The target is an oyster (Ostreidae) protein, C-type lectin domain family 4 member A isoform X2, or possibly one domain of it: MEEEPEETIECPGVWEENDGSKYCFVISKADWDLAERKCSMMGGHLVAIESESEDMWIYERMNFYTNITGPDAKWWSGGTDKDSEDIFYWQHSRQNLTFDKWNYGDPSGDKDENCLLLLLLDHWQDYPCSDEYSFICEK

The starting binder is a nanobody of 115 residues: QVQLVESGGGLVQAGGSLRLSCAASGFTVSTNSMAWYRQAPGKEREWVAAILVLINALKYADSVKGRFTISRDNAKNTVYLQMNSLKPEDTAVYYCYVFRRSGYWGQGTQVTVSA

The two are predicted to dock like this:
């Protein structure tokens, strides 16, 4: 098998540690597919949130970035329903969600491809994967 | 159905104070994060202050820290912005904002600070 050089990029901020994982909060915006590729180039993946404690820690960090992003900022995670109608899973692990913090009435059940968006002003929501937002990488 | 109505704006001298009110209907302020934004003539709308109910925190833009205080009265379903030590650069239309599946804005209230 021929090995190709892989382009890598650095976290534009710093890798922040929590409970054995590292997270990069990328303020520049990208659609979901580009965000996932950028996280991969950083040696990670879009964030997967698997517990209440992880969710609250990420929420507090999004709160920390408010002075740069404002409080209405939205951040891509690794959740998507692209390969399964109305069933969200974490793209990196291919595991269905075992923990969730969906906003009331979400996910919407829309047949379009949707990706899991984290909001400081609300809980989790599903948005079109083609929209551009900030994103969070995990490794 | 969601409505936000701002009031309390007006003309005030530099160094003065004003208290803005945002009366909410169609949802409860106790369970929804809310923010104040402002827009000066010829400028883009910028955030000023927010209540983040999920972590029970108050946030302020650097330009207003120590001078403005956001608060709420759950019984009146109203959010307030107390503005002290006002400066001419605080002159703007102030908007109340809530995000509930989409963003909702009030009509705005004019604050004018004279030198």
């Amino acid at each position: 098998m021929e090995e190709e050089p892989e382009e890598t990029i650095e976290c534009p901020g710093v890798w922040e540690e929590n409970d054995g994982s590292k997270y990069c909060f990328v303020i520049s915006k990208a659609d979901w597919d580009l965000a996932e590729r950028k996280c991969s180039m950083m040696g990670g993946h879009l964030v997967a949130i698997e517990s209440e404690s992880e969710d609250m820690w990420i929420y507090e960090r999004m709160n920390f970035y408010t002075n740069i992003t404002g409080p209405d900022a939205k951040w891509w995670s690794g959740g998507t329903d692209k390969d399964s109608e109305d069933i969200f899973y974490w793209q990196h692990s291919r595991q269905n969600l075992t923990f969730d913090k969906w906003n009331y009435g979400d996910p919407s059940g829309d047949k379009d491809e949707n990706c899991l968006l984290l909001l400081l002003l609300d809980h989790w929501q599903d948005y079109p994967c083609s929209d551009e937002y900030s994103f969070i990488c995990e490794k | 159905q969601v409505q936000l109505v701002e009031s309390g704006g007006g003309l005030v001298q530099a160094g003065g104070s004003l208290r803005l009110s945002c009366a909410a209907s169609g949802f409860t302020v106790s369970t929804n994060s809310m923010a104040w934004y402002r827009q000066a003539p010829g400028k883009e709308r910028e955030w000023v202050a927010a209540i983040l109910v999920l972590i029970n925190a108050l946030k302020y833009a650097d330009s207003v820290k120590g001078r403005f205080t956001i608060s709420r009265d759950n019984a009146k379903n109203t959010v307030y912005l107390q503005m002290n030590s006002l400066k001419p650069e605080d002159t703007a239309v102030y908007y109340c904002y809530v995000f509930r599946r989409s963003g909702y804005w009030g009509q705005g209230t004019q604050v004018t600070v004279s030198a």

Residues are numbered sequentially along each chain, not by an antibody scheme. All structures and outcomes here are computed predictions, not laboratory measurements.

The site combines a helical face of the target, including Y59, N63 and T66, with loops bearing P71, D72, L120 and L121. The binder's CDR2 lies against the helix, its framework W47 covers P71, and its CDR1 and CDR3 meet around L121. Each variant is compared with the parent sequence, the best design so far.

## Variant 1: Y97R

The binder's Y97, in CDR3, hydrogen-bonds to the target's D72 and packs against D72 and L121. Does Y97R raise, lower or preserve predicted binding?

Result: It lowers it, and the parent stays. No reliable pose emerges. Arginine could in principle pair with D72, but its flexible, charged chain probably replaces the ring poorly beside L121.

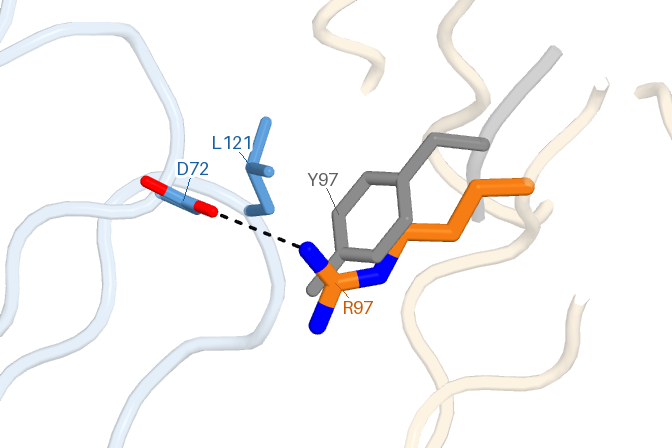
Y97R beside target D72 and L121, with the old side chain gray, the new one orange and target residues blue. Dashes in these pictures mark polar contacts in a single prediction; the text follows the consensus of the predictions, so the two can differ.

## Variant 2: I55V

In CDR2, I55 rests on the target's helical M56, Y59, E60 and N63. How does I55V affect modelled binding?

Result: Very favourably, and this becomes the parent sequence. V55 touches only Y59 and N63, so added contact is not the explanation. One methyl group fewer may let the loop settle more comfortably against the helix.

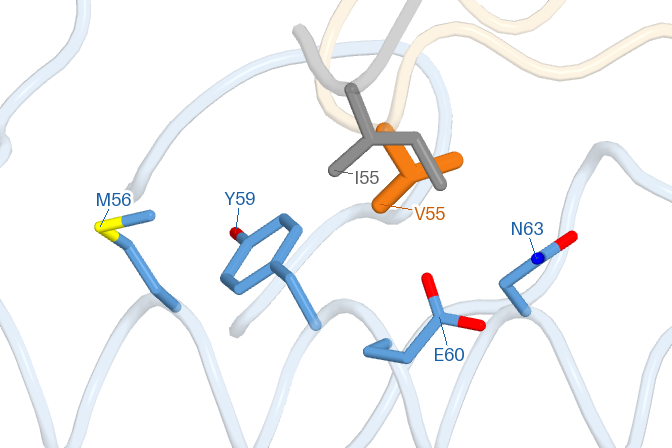
I55V with target M56, Y59, E60 and N63.

## Variant 3: A50G, L52I, Y97F, F99L

The binder's A50 touches target P71 and its L52 touches L120. Its Y97 bonds to D72, while F99 lies against K74, L119 and L121. What do A50G, L52I, Y97F and F99L together do to predicted recognition?

Result: Recognition suffers badly, and the parent stays. The binder cannot be placed with confidence. Losing a methyl, a hydroxyl and an aromatic ring may weaken several contacts at once, but no single mutation can be blamed.

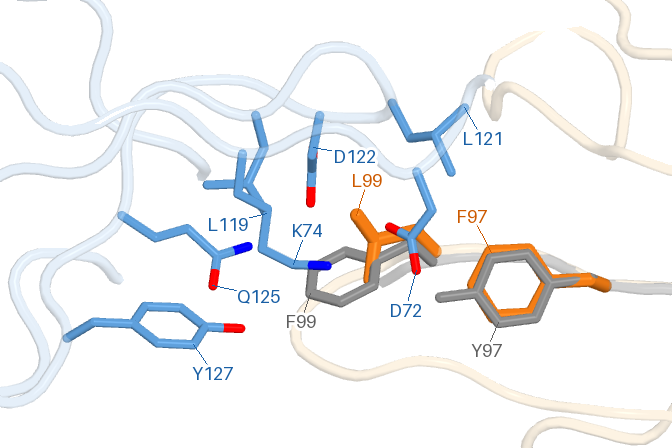
Y97F and F99L laid onto the parent's pose, near target D72, K74, L119 and L121.

## Variant 4: S33D

S33, in CDR1, sits against the target's L121. After S33D, is the binder expected to attach better?

Result: No, far less well, and the mutation is dropped. Its position on the target becomes uncertain. A carboxylate pressed against leucine would likely shed water without gaining a charged partner.

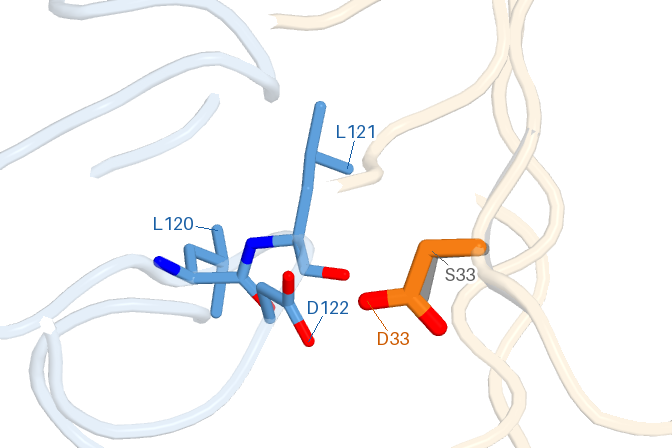
S33D laid onto the parent's pose, near target L120, L121 and D122.

## Variant 5: A50I, R101Y

The binder's A50 touches target P71. Its R101, in CDR3, forms a salt bridge with D106, bonds to the backbone of Y104 and contacts G105. Would A50I with R101Y tighten or loosen the modelled grip?

Result: Loosen it greatly, so neither is kept. No dependable pose is found. Isoleucine may crowd P71, and tyrosine may fit poorly where arginine lay, but the two effects cannot be separated.

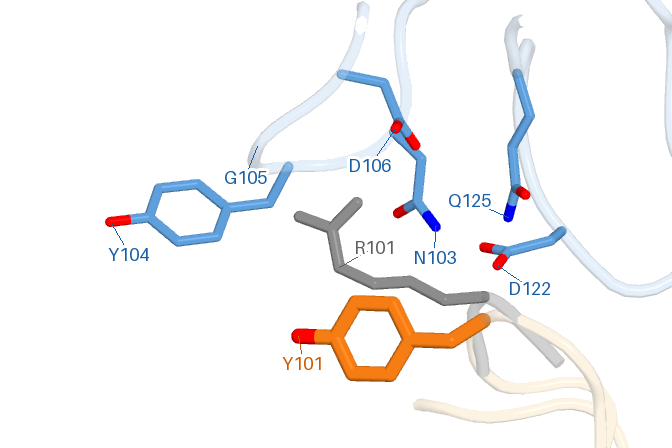
R101Y laid onto the parent's pose, near target Y104, G105 and D106.

## Variant 6: L54I, A57S

In CDR2, L54 packs against the target's Y59, D122 and H123, while A57 only grazes N63. Do L54I and A57S favour or disfavour predicted binding?

Result: They favour it, and both enter the parent sequence. I54 keeps the same partners, S57 hydrogen-bonds to N63, and the binder's V55 now reaches E60. The hydroxyl meeting an amide is a plausible gain, though isoleucine's shape may also contribute.

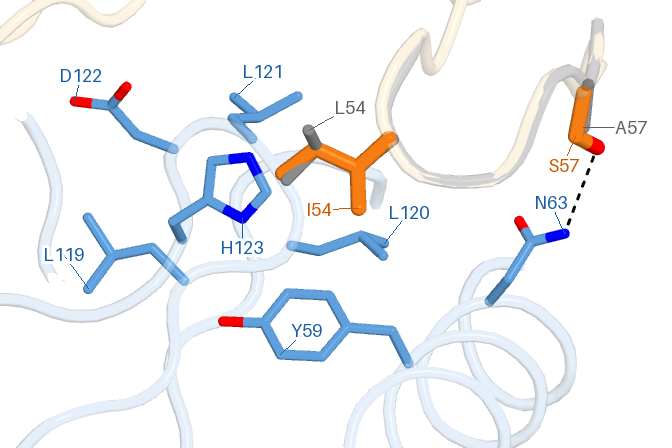
L54I and A57S with target Y59, N63, D122 and H123.

## Variant 7: I54L, R101L

The binder's I54 lies against target Y59, D122 and H123. Its R101 engages Y104, G105 and D106, and now also makes a backbone hydrogen bond to D122. Do I54L and R101L raise, lower or preserve computed binding?

Result: They lower it sharply, leaving the parent unchanged. No convincing pose remains. Leucine at 54 was accommodated earlier, so suspicion falls more on L101, a greasy side chain in polar surroundings, though it is not tested alone.

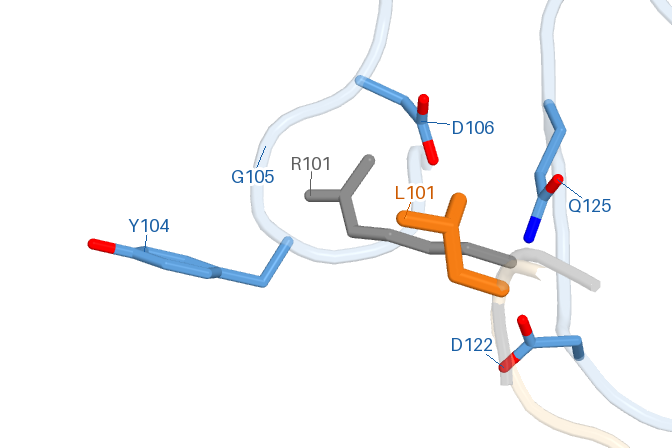
R101L laid onto the parent's pose, near target Y104, D106 and D122.

## Variant 8: L52Y, Y97I

The binder's L52 touches target L120, and its Y97 meets D72 and L121. What is the predicted effect of L52Y with Y97I?

Result: Strongly unfavourable, and both are discarded. Y52 bonds to the backbone of P71 and packs on P71, L120 and L121, while the binder's S33 bonds to the L121 backbone. However, I97 makes no lasting contact, the binder's W47 loses T66 and G70, and its A50 loses P71. The larger ring may win its contacts by displacing its neighbours.

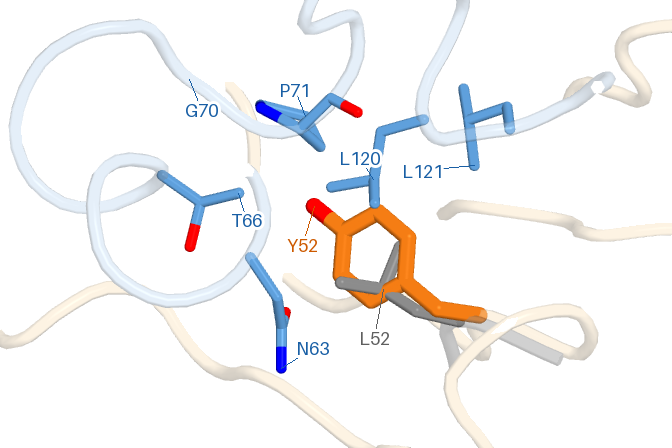
L52Y with target T66, G70, P71, L120 and L121.

## Variant 9: I54R, R101G

The binder's I54 packs on target Y59, D122 and H123, and its R101 bridges to D106 while also contacting Y104, G105 and D122. How do I54R and R101G affect modelled recognition?

Result: Recognition suffers greatly, and the parent stays. R54 forms a salt bridge with the target's D55 and retains Y59 and H123, but G101 only brushes D122 and Q125. The new charge pair apparently fails to offset what is lost, and either mutation could be responsible.

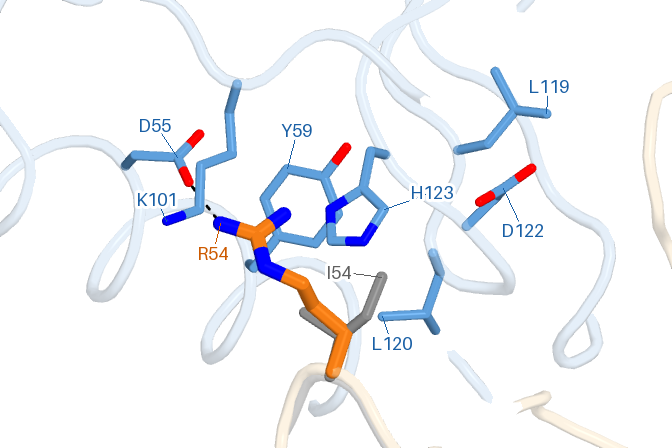
I54R with target D55, Y59, D122 and H123.

## Variant 10: S33F, I54M

The binder's S33 touches target L121, and its I54 touches Y59, D122 and H123. With S33F and I54M, is attachment predicted to improve?

Result: No, it is much poorer, and neither is retained. The complex has no trustworthy pose. Phenylalanine suits leucine chemically but may be too big for serine's space, and flexible methionine could add to the cost.

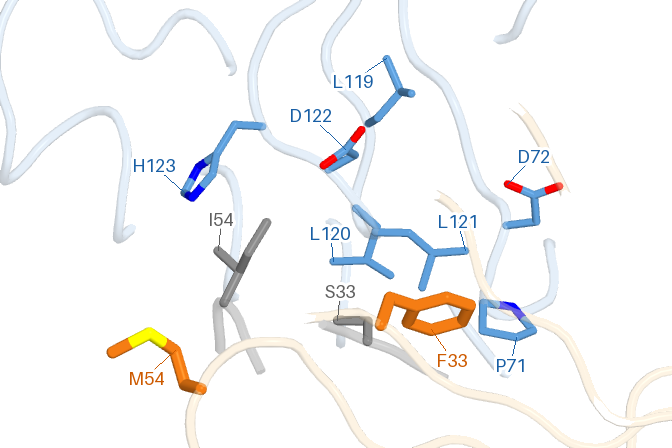
S33F and I54M laid onto the parent's pose, near target L120, L121, D122 and H123.

## Variant 11: S33T, Y97D

The binder's S33 and Y97 both contact target L121, and Y97 also bonds to D72. Would S33T with Y97D tighten or loosen the predicted grip?

Result: Loosen it considerably, so the parent stands. The binder's placement is unresolved. Aspartate at 97 removes the ring and could repel D72, so this variant says little about threonine alone.

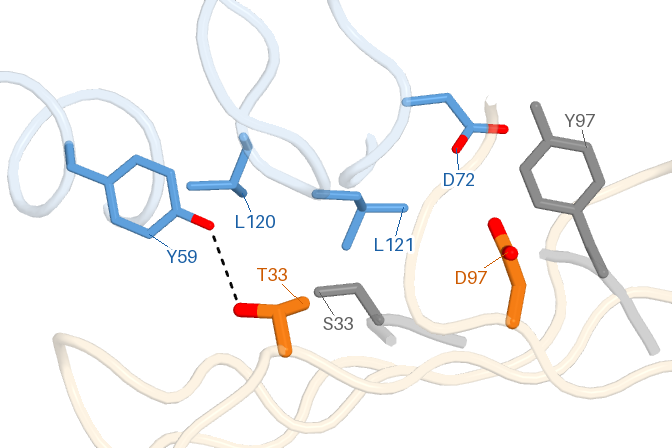
S33T and Y97D with target D72, L120 and L121.

## Variant 12: S33K

The binder's S33 still lies against target L121, next in sequence to the acidic D122. Does S33K favour or disfavour computed binding?

Result: It strongly disfavours it and is dropped. No credible pose is obtained. Since aspartate alone also fares badly, this position probably has little tolerance for extra bulk or charge of either sign.

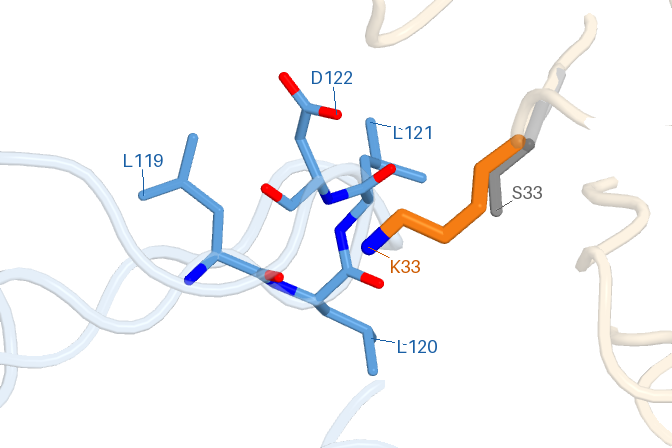
S33K laid onto the parent's pose, near target L120, L121 and D122.

## Variant 13: R100K

R100, in CDR3, makes only glancing contact with the target's D122. Does R100K raise, lower or preserve predicted binding?

Result: It roughly preserves it, and the parent keeps arginine. K100 likewise just skims D122. Exchanging one positive side chain for another at the edge of the interface probably changes little.

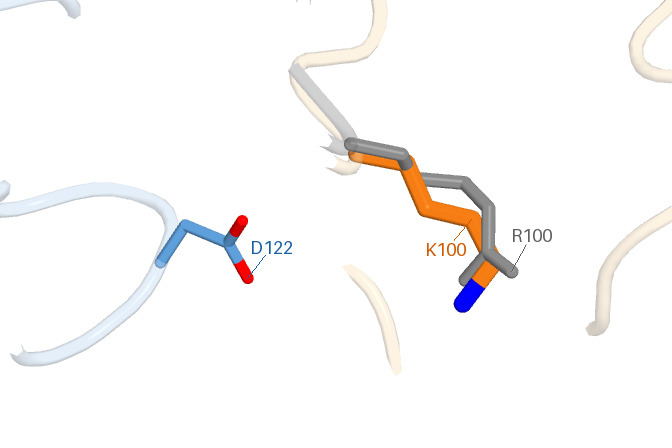
R100K beside target D122.

## Variant 14: L52I, F99E, R101G, G103V

The binder's L52 touches target L120, and its F99 covers K74, L119, L121 and D122. Its R101 engages Y104, G105, D106 and D122, while G103 has no stable partner. How do L52I, F99E, R101G and G103V together affect modelled binding?

Result: Favourably, and all four join the parent sequence. E99 forms a salt bridge with K74 and still packs on L119. I52 keeps L120, G101 keeps only the backbone bond to D122, and V103 makes no steady contact.

Elsewhere, the binder's Y37 replaces Y97 as the hydrogen-bond partner of D72, its D62 bonds to N67, and its R100 packs on Y104, while its I54 loses D122. The new salt bridge may drive the gain, but no mutation is isolated. L52I and R101G both appeared in much poorer variants, showing how little a grouped result says about one member.

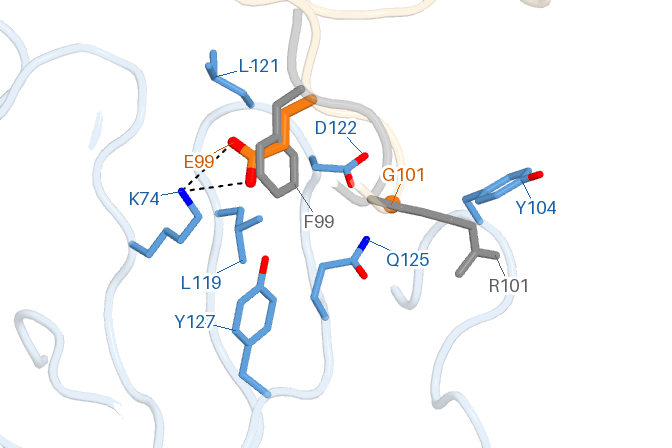
F99E and R101G with target K74, Y104, L119 and D122.

## Variant 15: E99P

The binder's E99 pairs with target K74 and rests on L119. What does E99P do to predicted recognition?

Result: Recognition suffers, and glutamate stays. P99 packs on L121 and D122, and the binder's S33 bonds to the L121 backbone. The salt bridge disappears, however, as do the contacts of binder W47 with N67 and binder R100 with Y104. This supports a role for the charge pair, although proline may also distort CDR3.

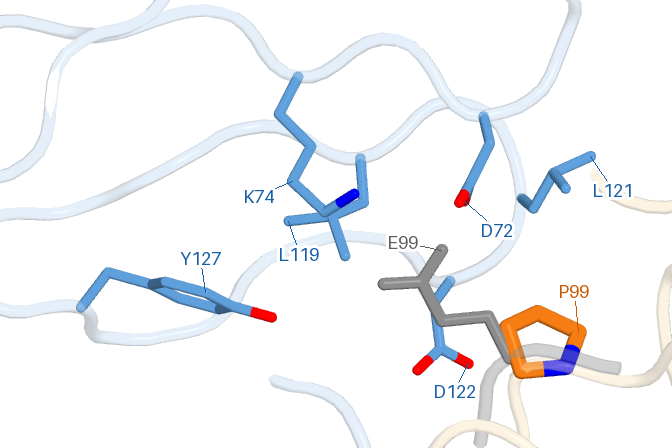
E99P with target K74, L119, L121 and D122.

## What the target wants

The best design overall is variant 14, carrying L52I, L54I, I55V, A57S, F99E, R101G and G103V. Its modelled interface is confident, and it is predicted to bind far better than the start.

Its sequence is: QVQLVESGGGLVQAGGSLRLSCAASGFTVSTNSMAWYRQAPGKEREWVAAIIVIVNSLKYADSVKGRFTISRDNAKNTVYLQMNSLKPEDTAVYYCYVERGSVYWGQGTQVTVSA

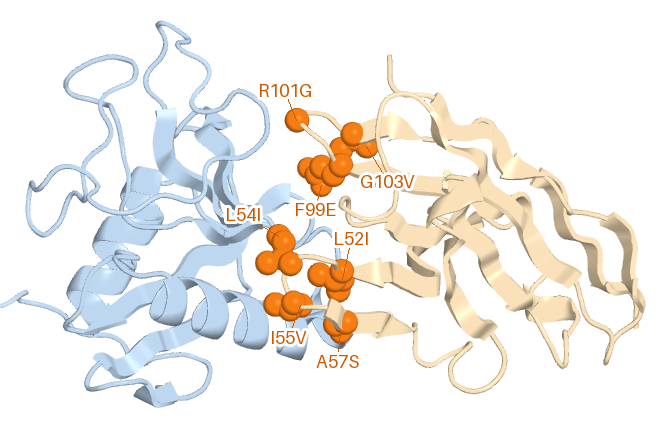
The final complex, with the target pale blue, the binder pale orange and side chains that differ from the start as orange spheres.

Along the target's helix, the predictions favour compact CDR2 side chains: valine at binder position 55 against Y59, E60 and N63, isoleucine at 54 against Y59 and H123, and serine at 57 bonding to N63. The binder's K59 also holds N63 and T66, and its Y60 and D62 bond to N67.

Across the target's loops, the favoured arrangement has binder W47 and A50 on P71, an aliphatic residue at 52 on L120, and a small, uncharged S33 beside the Y97 ring on L121. Polar partners complete it: binder Y37 for D72, E99 for K74, and the backbone at 101 for D122. Arginine at 101 is dispensable in this setting.

The predictions argue against charge at 33, arginine at 97 and proline at 99. Less certainly, because these changes came in groups, they discourage other replacements of Y97 and large side chains at 33, 50 and 52. Overall, they favour a close fit with well-placed polar partners over simply adding contacts.